# Fitting a minibinder to a bacterial hydrolase

An arginine, with its long, positively charged side chain, sits on one helix of a largely helical site on bacterial L-2-amino-thiazoline-4-carboxylic acid hydrolase. That site is the target for a 64-residue minibinder. All structures and binding effects here come from computation, not measurement.

Target sequence: MMRSFDETGKDEIRDLLGKGWLTHDGAWFLSVSAEYGVEAANRLNKAAIKAMVPFEVQRLKQVMSFDSSQFTSAAGIVQFMQEALRLILPQSVLSRFHLNAAANNIVSWEWEKGECFAYKGMSRAGVIDGYECGVMYRIECWFESVGLKFKSDIKLDNCRMHTKGCCSGRYIFNI

Starting binder: MSPEEIEELVQSALNSGDKKEIKEALEILKKFLKNSDSSSKETRKSLRRLITRLVFKLYEKDII

The two are predicted to dock like this:
């Protein structure tokens, strides 16, 4: 017997939509890469993320009843990021990504070894060598969209899980 | 391996629907693509297209 919308839990709906988004995102990237090469796919992927993030953040602000006072410390930034990501990412993906307030103005982040969804997907498809990280690029676009000034200790012109064996970094905010 | 042999390998794997055969074909083609620097642009594009078809077929098996 088919389950109705009203019989579907919020976590199930979030995971369904989140997996749908990630599957579409990956398939679109690979379709561009197949036709035009990974370099074109990287460029168009970043362009799409840059265009999409202001809308995504606006919708998140509305749902979360966003309060700009949360952006006066790394602890507030981490709280915002954790709740926003819980709303839009499948739990199986989010559980592999870790955030911490390392100092009042520093957020540290880490993907568990081997567990970044983009690393796994691009490795399976044979394009990981040329892949430029869109995952953390999206997060950086979030910061820009809310007016946060920051520096990162890593470059996003490659997949660090692939090139270094681990993927972690720090965002140092001017707050 | 000739272009015709590569096409036949991929088509056989896709027709079988067998996850193991698809993964084996995928690994073969990824090695060809990695070693294709001297090949024409059209040859590399064809390899990328075939690899993508195999990957999408795996999505179907993993979802089901």
């Amino acid at each position: 017997m088919m389950r109705s919308f009203d019989e579907t839990g919020k976590d199930e709906i979030r995971d369904l939509l989140g997996k749908g988004w990630l599957t579409h995102d990956g398939a679109w990237f690979l379709s561009v890469s197949a036709e035009y090469g990974v370099e074109a796919a990287n460029r168009l992927n970043k362009a799409a993320i840059k265009a999409m993030v202001p809308f995504e953040v606006q919708r998140l602000k509305q749902v979360m009843s966003f309060d700009s006072s949360q952006f006066t410390s790394a602890a507030g930034i981490v709280q915002f990021m954790q709740e926003a990501l819980r709303l839009i990412l499948p739990q199986s993906v989010l559980s592999r990504f870790h955030l911490n307030a390392a100092a009042n103005n520093i957020v540290s982040w880490e993907w568990e070894k081997g567990e970044c969804f983009a690393y796994k997907g691009m490795s399976r498809a044979g394009v990981i060598d040329g892949y430029e990280c869109g995952v953390m690029y999206r997060i950086e676009c979030w910061f820009e969209s809310v007016g946060l000034k920051f520096k990162s200790d890593i470059k996003l012109d490659n997949c660090r899980m692939h090139t270094k064996g681990c993927c972690s970094g720090r965002y140092i905010f001017n707050i | 391996m000739s272009p015709e042999e590569i096409e036949e390998l991929v088509q056989s794997a896709l027709n079988s629907g067998d996850k193991k055969e698809i993964k084996e074909a995928l690994e073969i083609l990824k090695k060809f693509l990695k070693n294709s620097d001297s090949s024409s642009k059209e040859t590399r594009k064809s390899l990328r297209r075939l690899i993508t078809r195999l990957v999408f077929k795996l999505y179907e098996k993993d979802i089901i």

The binder meets the target mainly through its third helix. Each step makes substitutions in the working design, the best so far, and they are kept only if predicted binding improves.

## Step 1: R48->M

With R48->M, the binder is predicted to bind less strongly. R48, on its third helix, hydrogen bonds to the backbone of target S33 and A34. Methionine's side chain cannot donate such bonds, which may be why the variant has no reliable placement.

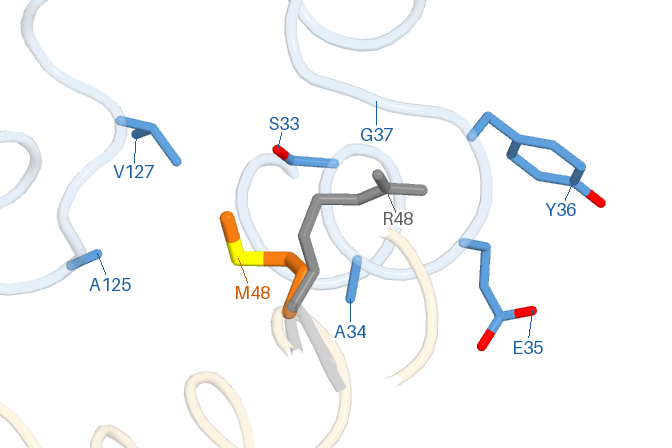
R48->M near target S33 and A34, with the old side chain gray, the new one orange and target residues blue. These views use one predicted model apiece and draw its polar contacts as dashes; the text follows the consensus of the predictions, so the two can differ.

## Step 2: K30->Y + F56->L + D62->N

These substitutions make predicted affinity fall sharply. Binder K30, on the second helix, hydrogen bonds to the backbone of target S123 and R124. Binder F56 rests on target A27, and D62 forms a salt bridge with R124. The variant drops both charges and docks uncertainly, though no one change can be blamed.

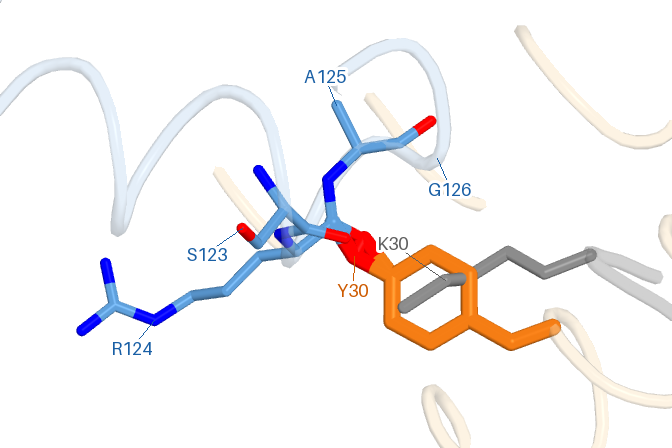
K30->Y beside target S123, R124 and G126.

## Step 3: L26->E + V55->W + F56->R

Grafting these onto the working design greatly loosens its modelled grip. Binder L26 only grazes target R124, while V55 and F56 cover target A125 and A27. No convincing complex emerges, perhaps because a bulky ring and a charge suit those small, nonpolar alanines poorly.

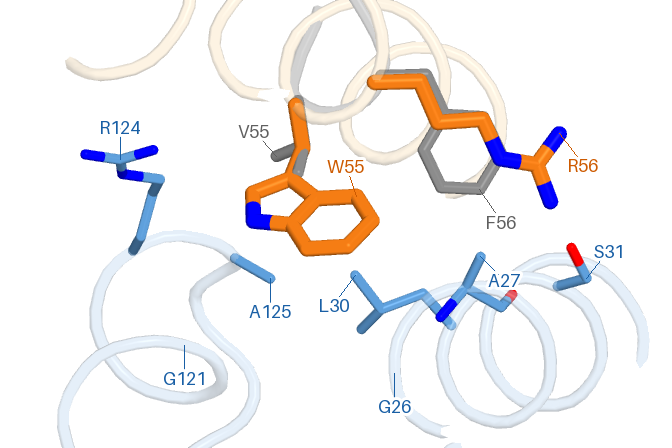
V55->W + F56->R facing target A27, L30 and A125.

## Step 4: K30->T + T52->Y + L58->Y

This trio appears to impair predicted binding severely, leaving the binder's position unresolved. Threonine is probably too short for binder K30's backbone hydrogen bonds. The tyrosines may also crowd places where T52 brushes target L30 and A34, and L58 brushes target R124.

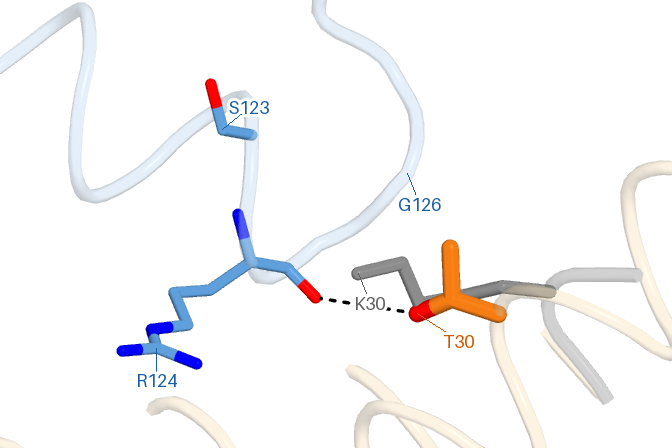
K30->T near target S123 and R124.

## Step 5: F56->V + L58->T + I64->Y

Edited this way, the binder is expected to bind more strongly, and it becomes the working design. I64, at the binder's tail, has no stable contact. Its replacement Y64 nestles against target K19, L22 and V93, hydrogen bonds to T23, and bonds through its backbone to S92. Tyrosine offers a ring and a hydroxyl to this mixed surface, making it the likeliest contributor, though it is not tested alone.

Binder V56 still meets target A27, and T58 skims R124. Elsewhere, binder V55 gains target L30, while K45 loses its salt bridge to target E35 and R48 its bond to S33.

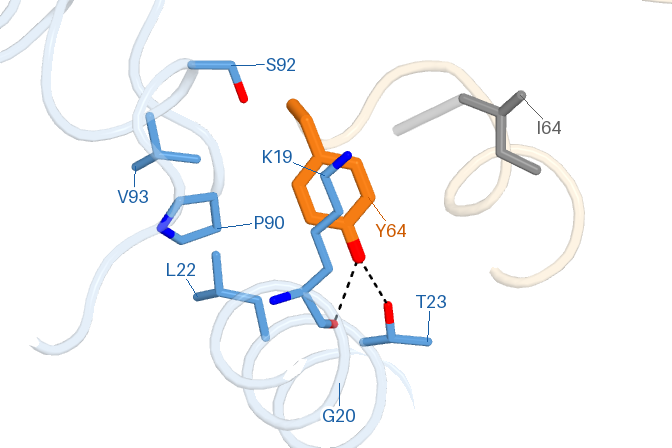
I64->Y among target K19, L22, T23, S92 and V93.

## Step 6: R48->F + D62->M

Predicted affinity drops steeply with this pair. Nonpolar side chains can supply neither binder R48's hydrogen bond to target A34 nor D62's salt bridge to target R124, and the model finds no dependable fit.

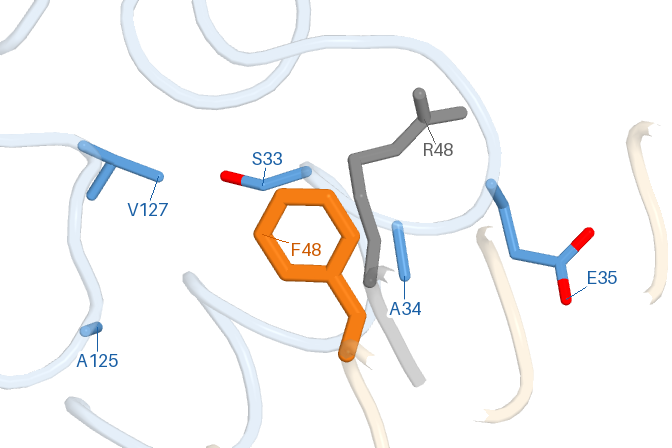
R48->F beside target S33, A34 and E35.

## Step 7: D62->K

Putting D62->K into the working design loosens its predicted grip. The binder's salt bridge with target R124 gives way to a glancing contact. As a lone change, this suggests that the arginine favors a negative partner here.

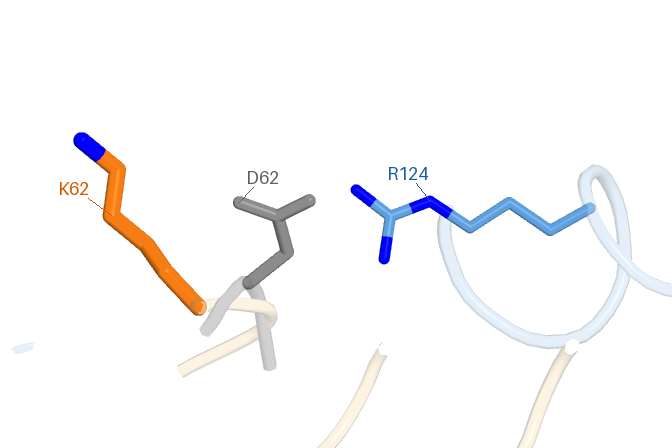
D62->K next to target R124.

## Step 8: R48->M

On the current working design, R48->M appears to weaken modelled binding. Methionine lies against target A34 and V127 but loses the hydrogen bond to A34's backbone. Binder I63 gains bonds to target T23, while V56 leaves target A27 and Y64 stops leaning on K19. Nonpolar contact seems a poor trade for arginine's bond.

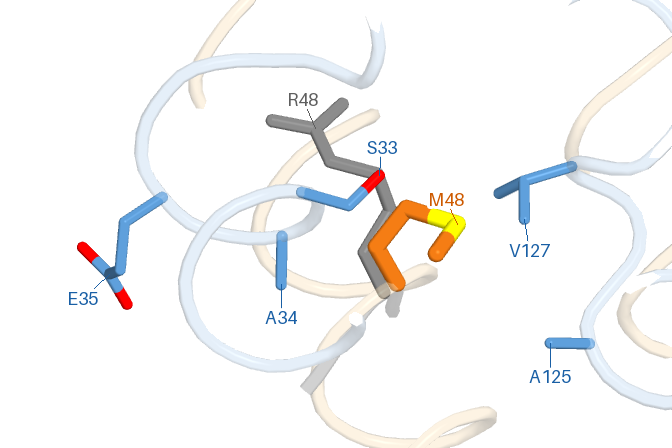
R48->M near target A34 and V127.

## Step 9: R48->P

If the binder takes R48->P, it should bind far less strongly, by prediction. Proline cannot hydrogen bond to target A34 and tends to disrupt helices. Either could explain why no clear binding mode remains.

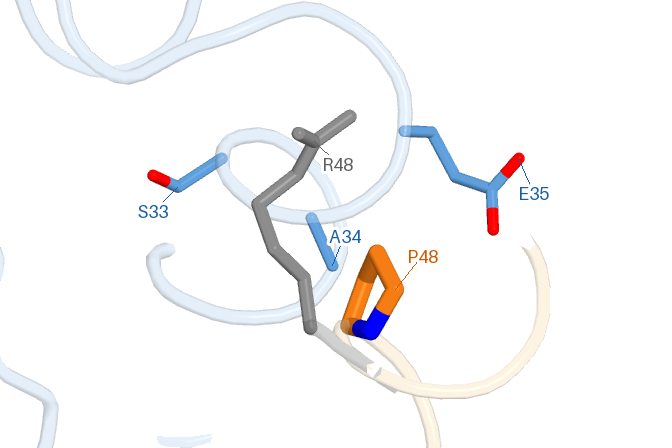
R48->P opposite target S33, A34 and E35.

## Step 10: K45->R + R48->M + V56->F

With these substitutions, computed affinity falls. The binder shifts: R45 turns a simple contact with target E35 into a salt bridge, but R49 loses its own bridge to E35. Binder F56 spreads beyond target A27 to T23 and G26, and M48 touches target L30 and A34 without arginine's hydrogen bond. The added contacts apparently do not cover the losses.

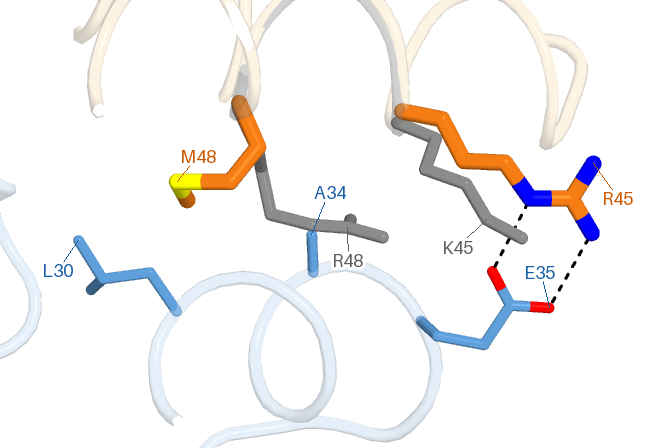
K45->R + R48->M near target L30, A34 and E35.

## Step 11: I51->V + E60->K + I63->L

Adding these to the working design badly weakens its predicted hold, and its placement becomes uncertain. Binder I51 rests on target A125, E60 has no lasting contact, and I63 grazes target T23. Those modest contacts do not explain so large a loss.

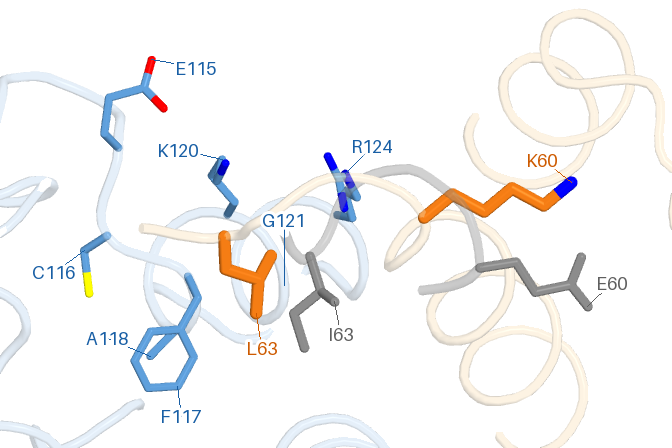
E60->K + I63->L near target F117, K120 and R124.

## Step 12: T58->I

T58->I appears to improve predicted binding and is carried forward. Threonine skims target R124, whereas isoleucine makes no persistent contact, so the benefit is probably indirect. Isoleucine suits a helix better than threonine and may steady this one. Elsewhere, binder E60 gains a salt bridge with target K19, although binder K23 now sits near the like charge of R124.

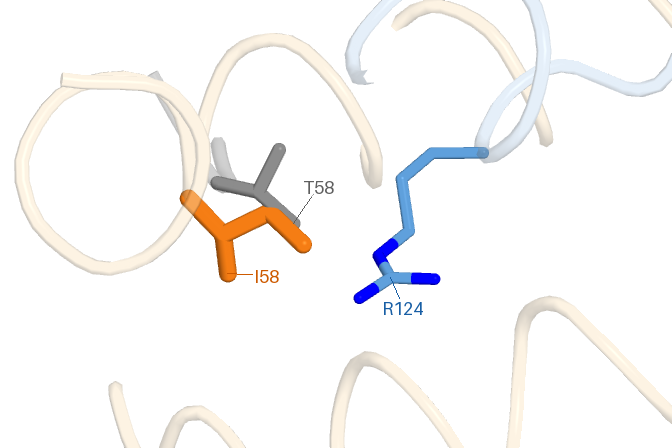
T58->I beside target R124.

## Step 13: K23->R + R48->E + V56->L

A binder carrying these changes is predicted to bind much less strongly, with no trustworthy docking. At binder position 23, arginine keeps a positive charge near target R124, and L56 adds bulk where valine meets target A27. Glutamate at 48 cannot donate the hydrogen bond to target A34 and may be repelled by neighboring E35.

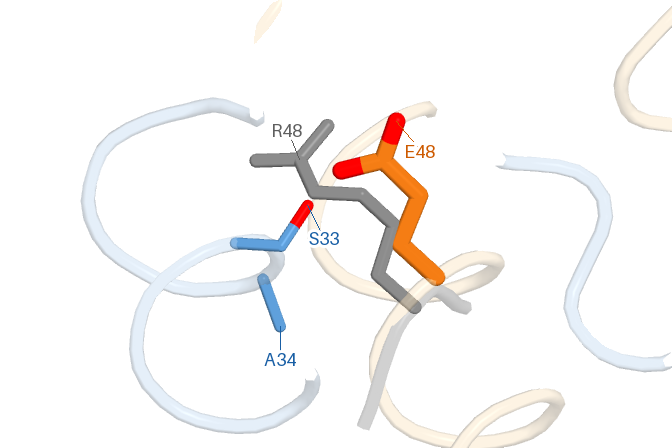
R48->E near target S33 and A34.

## Step 14: K45->G + R49->A + D62->A

These substitutions send modelled affinity far down. They remove the side chains behind binder K45's contact with target E35, R49's salt bridge to E35 and D62's bridge to target R124. Losing charge pairing at both ends of the helix plausibly explains why it finds no settled position.

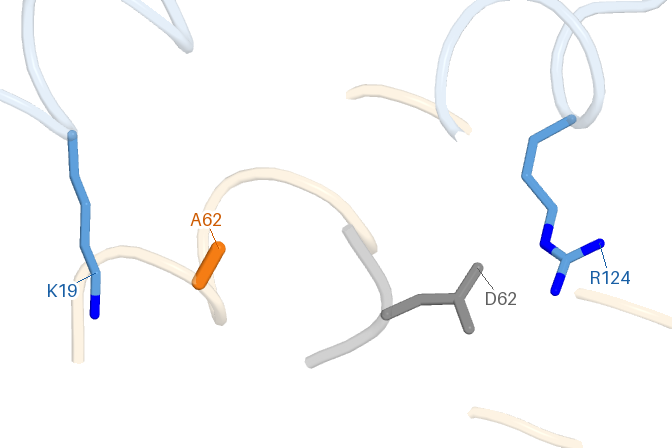
D62->A with target K19 and R124.

## Step 15: D62->Y + Y64->H

Grafting on this pair greatly loosens the predicted grip, and the complex is poorly defined. Tyrosine at binder position 62 cannot form the salt bridge with target R124. Histidine at 64 is shorter than tyrosine and lacks its hydroxyl, so it may fit less well among target K19, L22 and T23.

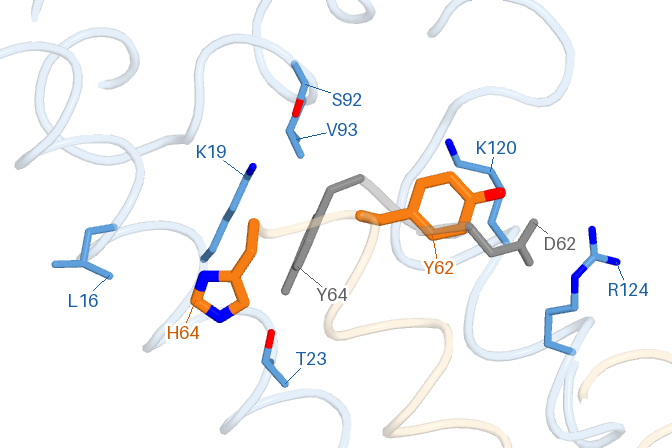
D62->Y + Y64->H near target K19, T23, V93 and R124.

## Step 16: L9->I + T52->V

L9->I + T52->V appears to strengthen computed binding, and both join the working design. Position 9, on the binder's first helix, has no steady target contact before or after. Position 52 meets target L30 either way, but valine swaps threonine's hydroxyl for a methyl, plausibly a better match for leucine. Binder K30 also gains contact with target R124. The substitutions' shares cannot be separated.

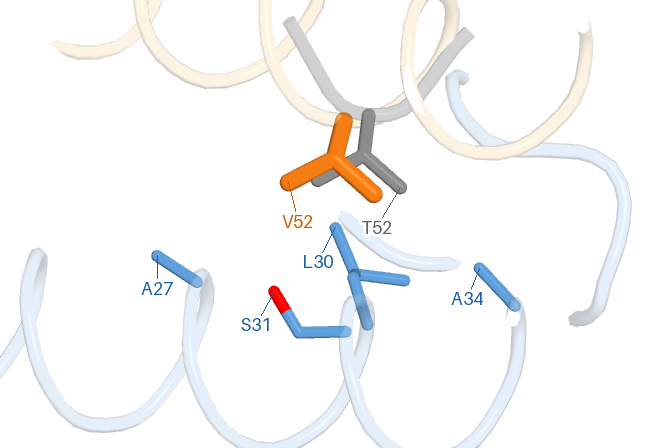
T52->V facing target A27, L30 and A34.

## Step 17: I63->W + Y64->W

Given these tryptophans, the binder is expected to bind less strongly. By now binder I63 tucks against target F117, K120 and G121; W63 gives up that packing and bonds through its backbone to R124. W64 stays by target K19 and L22 but loses V93 and tyrosine's hydrogen bonds to K19, T23 and S92. Binder D62 gains a salt bridge to K19 as E60 loses one. The larger rings seem to fit less well.

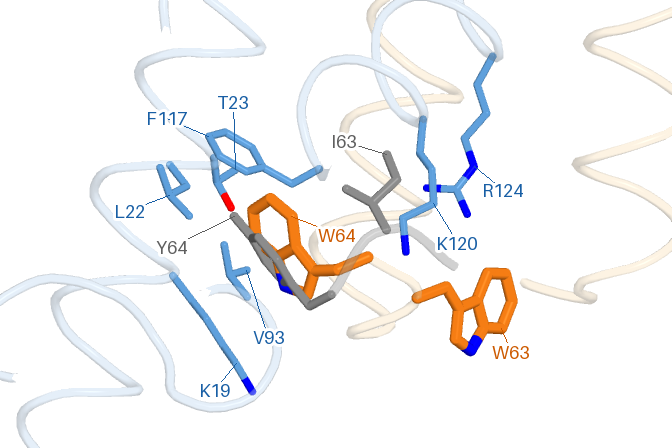
I63->W + Y64->W among target K19, L22, T23, F117 and K120.

## What this target wants

The best design comes from step 16 and differs from the start by L9->I + T52->V + F56->V + L58->I + I64->Y. Its modelled interface is confident, and its predicted binding is far better.

Final binder: MSPEEIEEIVQSALNSGDKKEIKEALEILKKFLKNSDSSSKETRKSLRRLIVRLVVKIYEKDIY

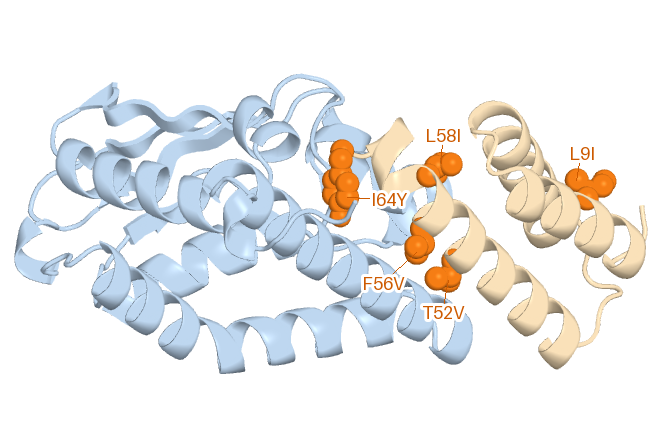
The final complex, with the target pale blue, the binder pale orange and side chains changed from the start as orange spheres.

The predictions favor a nonpolar middle with polar anchors around it. Compact hydrophobic side chains at binder positions 51, 52, 55 and 56 cover target A27, L30 and A125. At the tail, I63 fits against target F117, K120 and G121, while Y64 combines packing and hydrogen bonding around target K19, L22 and T23. Isoleucine is preferred to threonine at 58, probably indirectly.

Among the anchors, single substitutions support arginine at binder position 48, bonding to target A34's backbone, and a negative charge at 62 for target R124. Binder K30's backbone bonds and the salt bridges from R49 to target E35 and E60 to target K19 also look worth keeping, on less direct evidence.

The predictions disfavor methionine or proline at 48 and a positive charge at 62. Combinations that strip the charged anchors, add bulky rings to the middle or put tryptophans at the tail also fare poorly.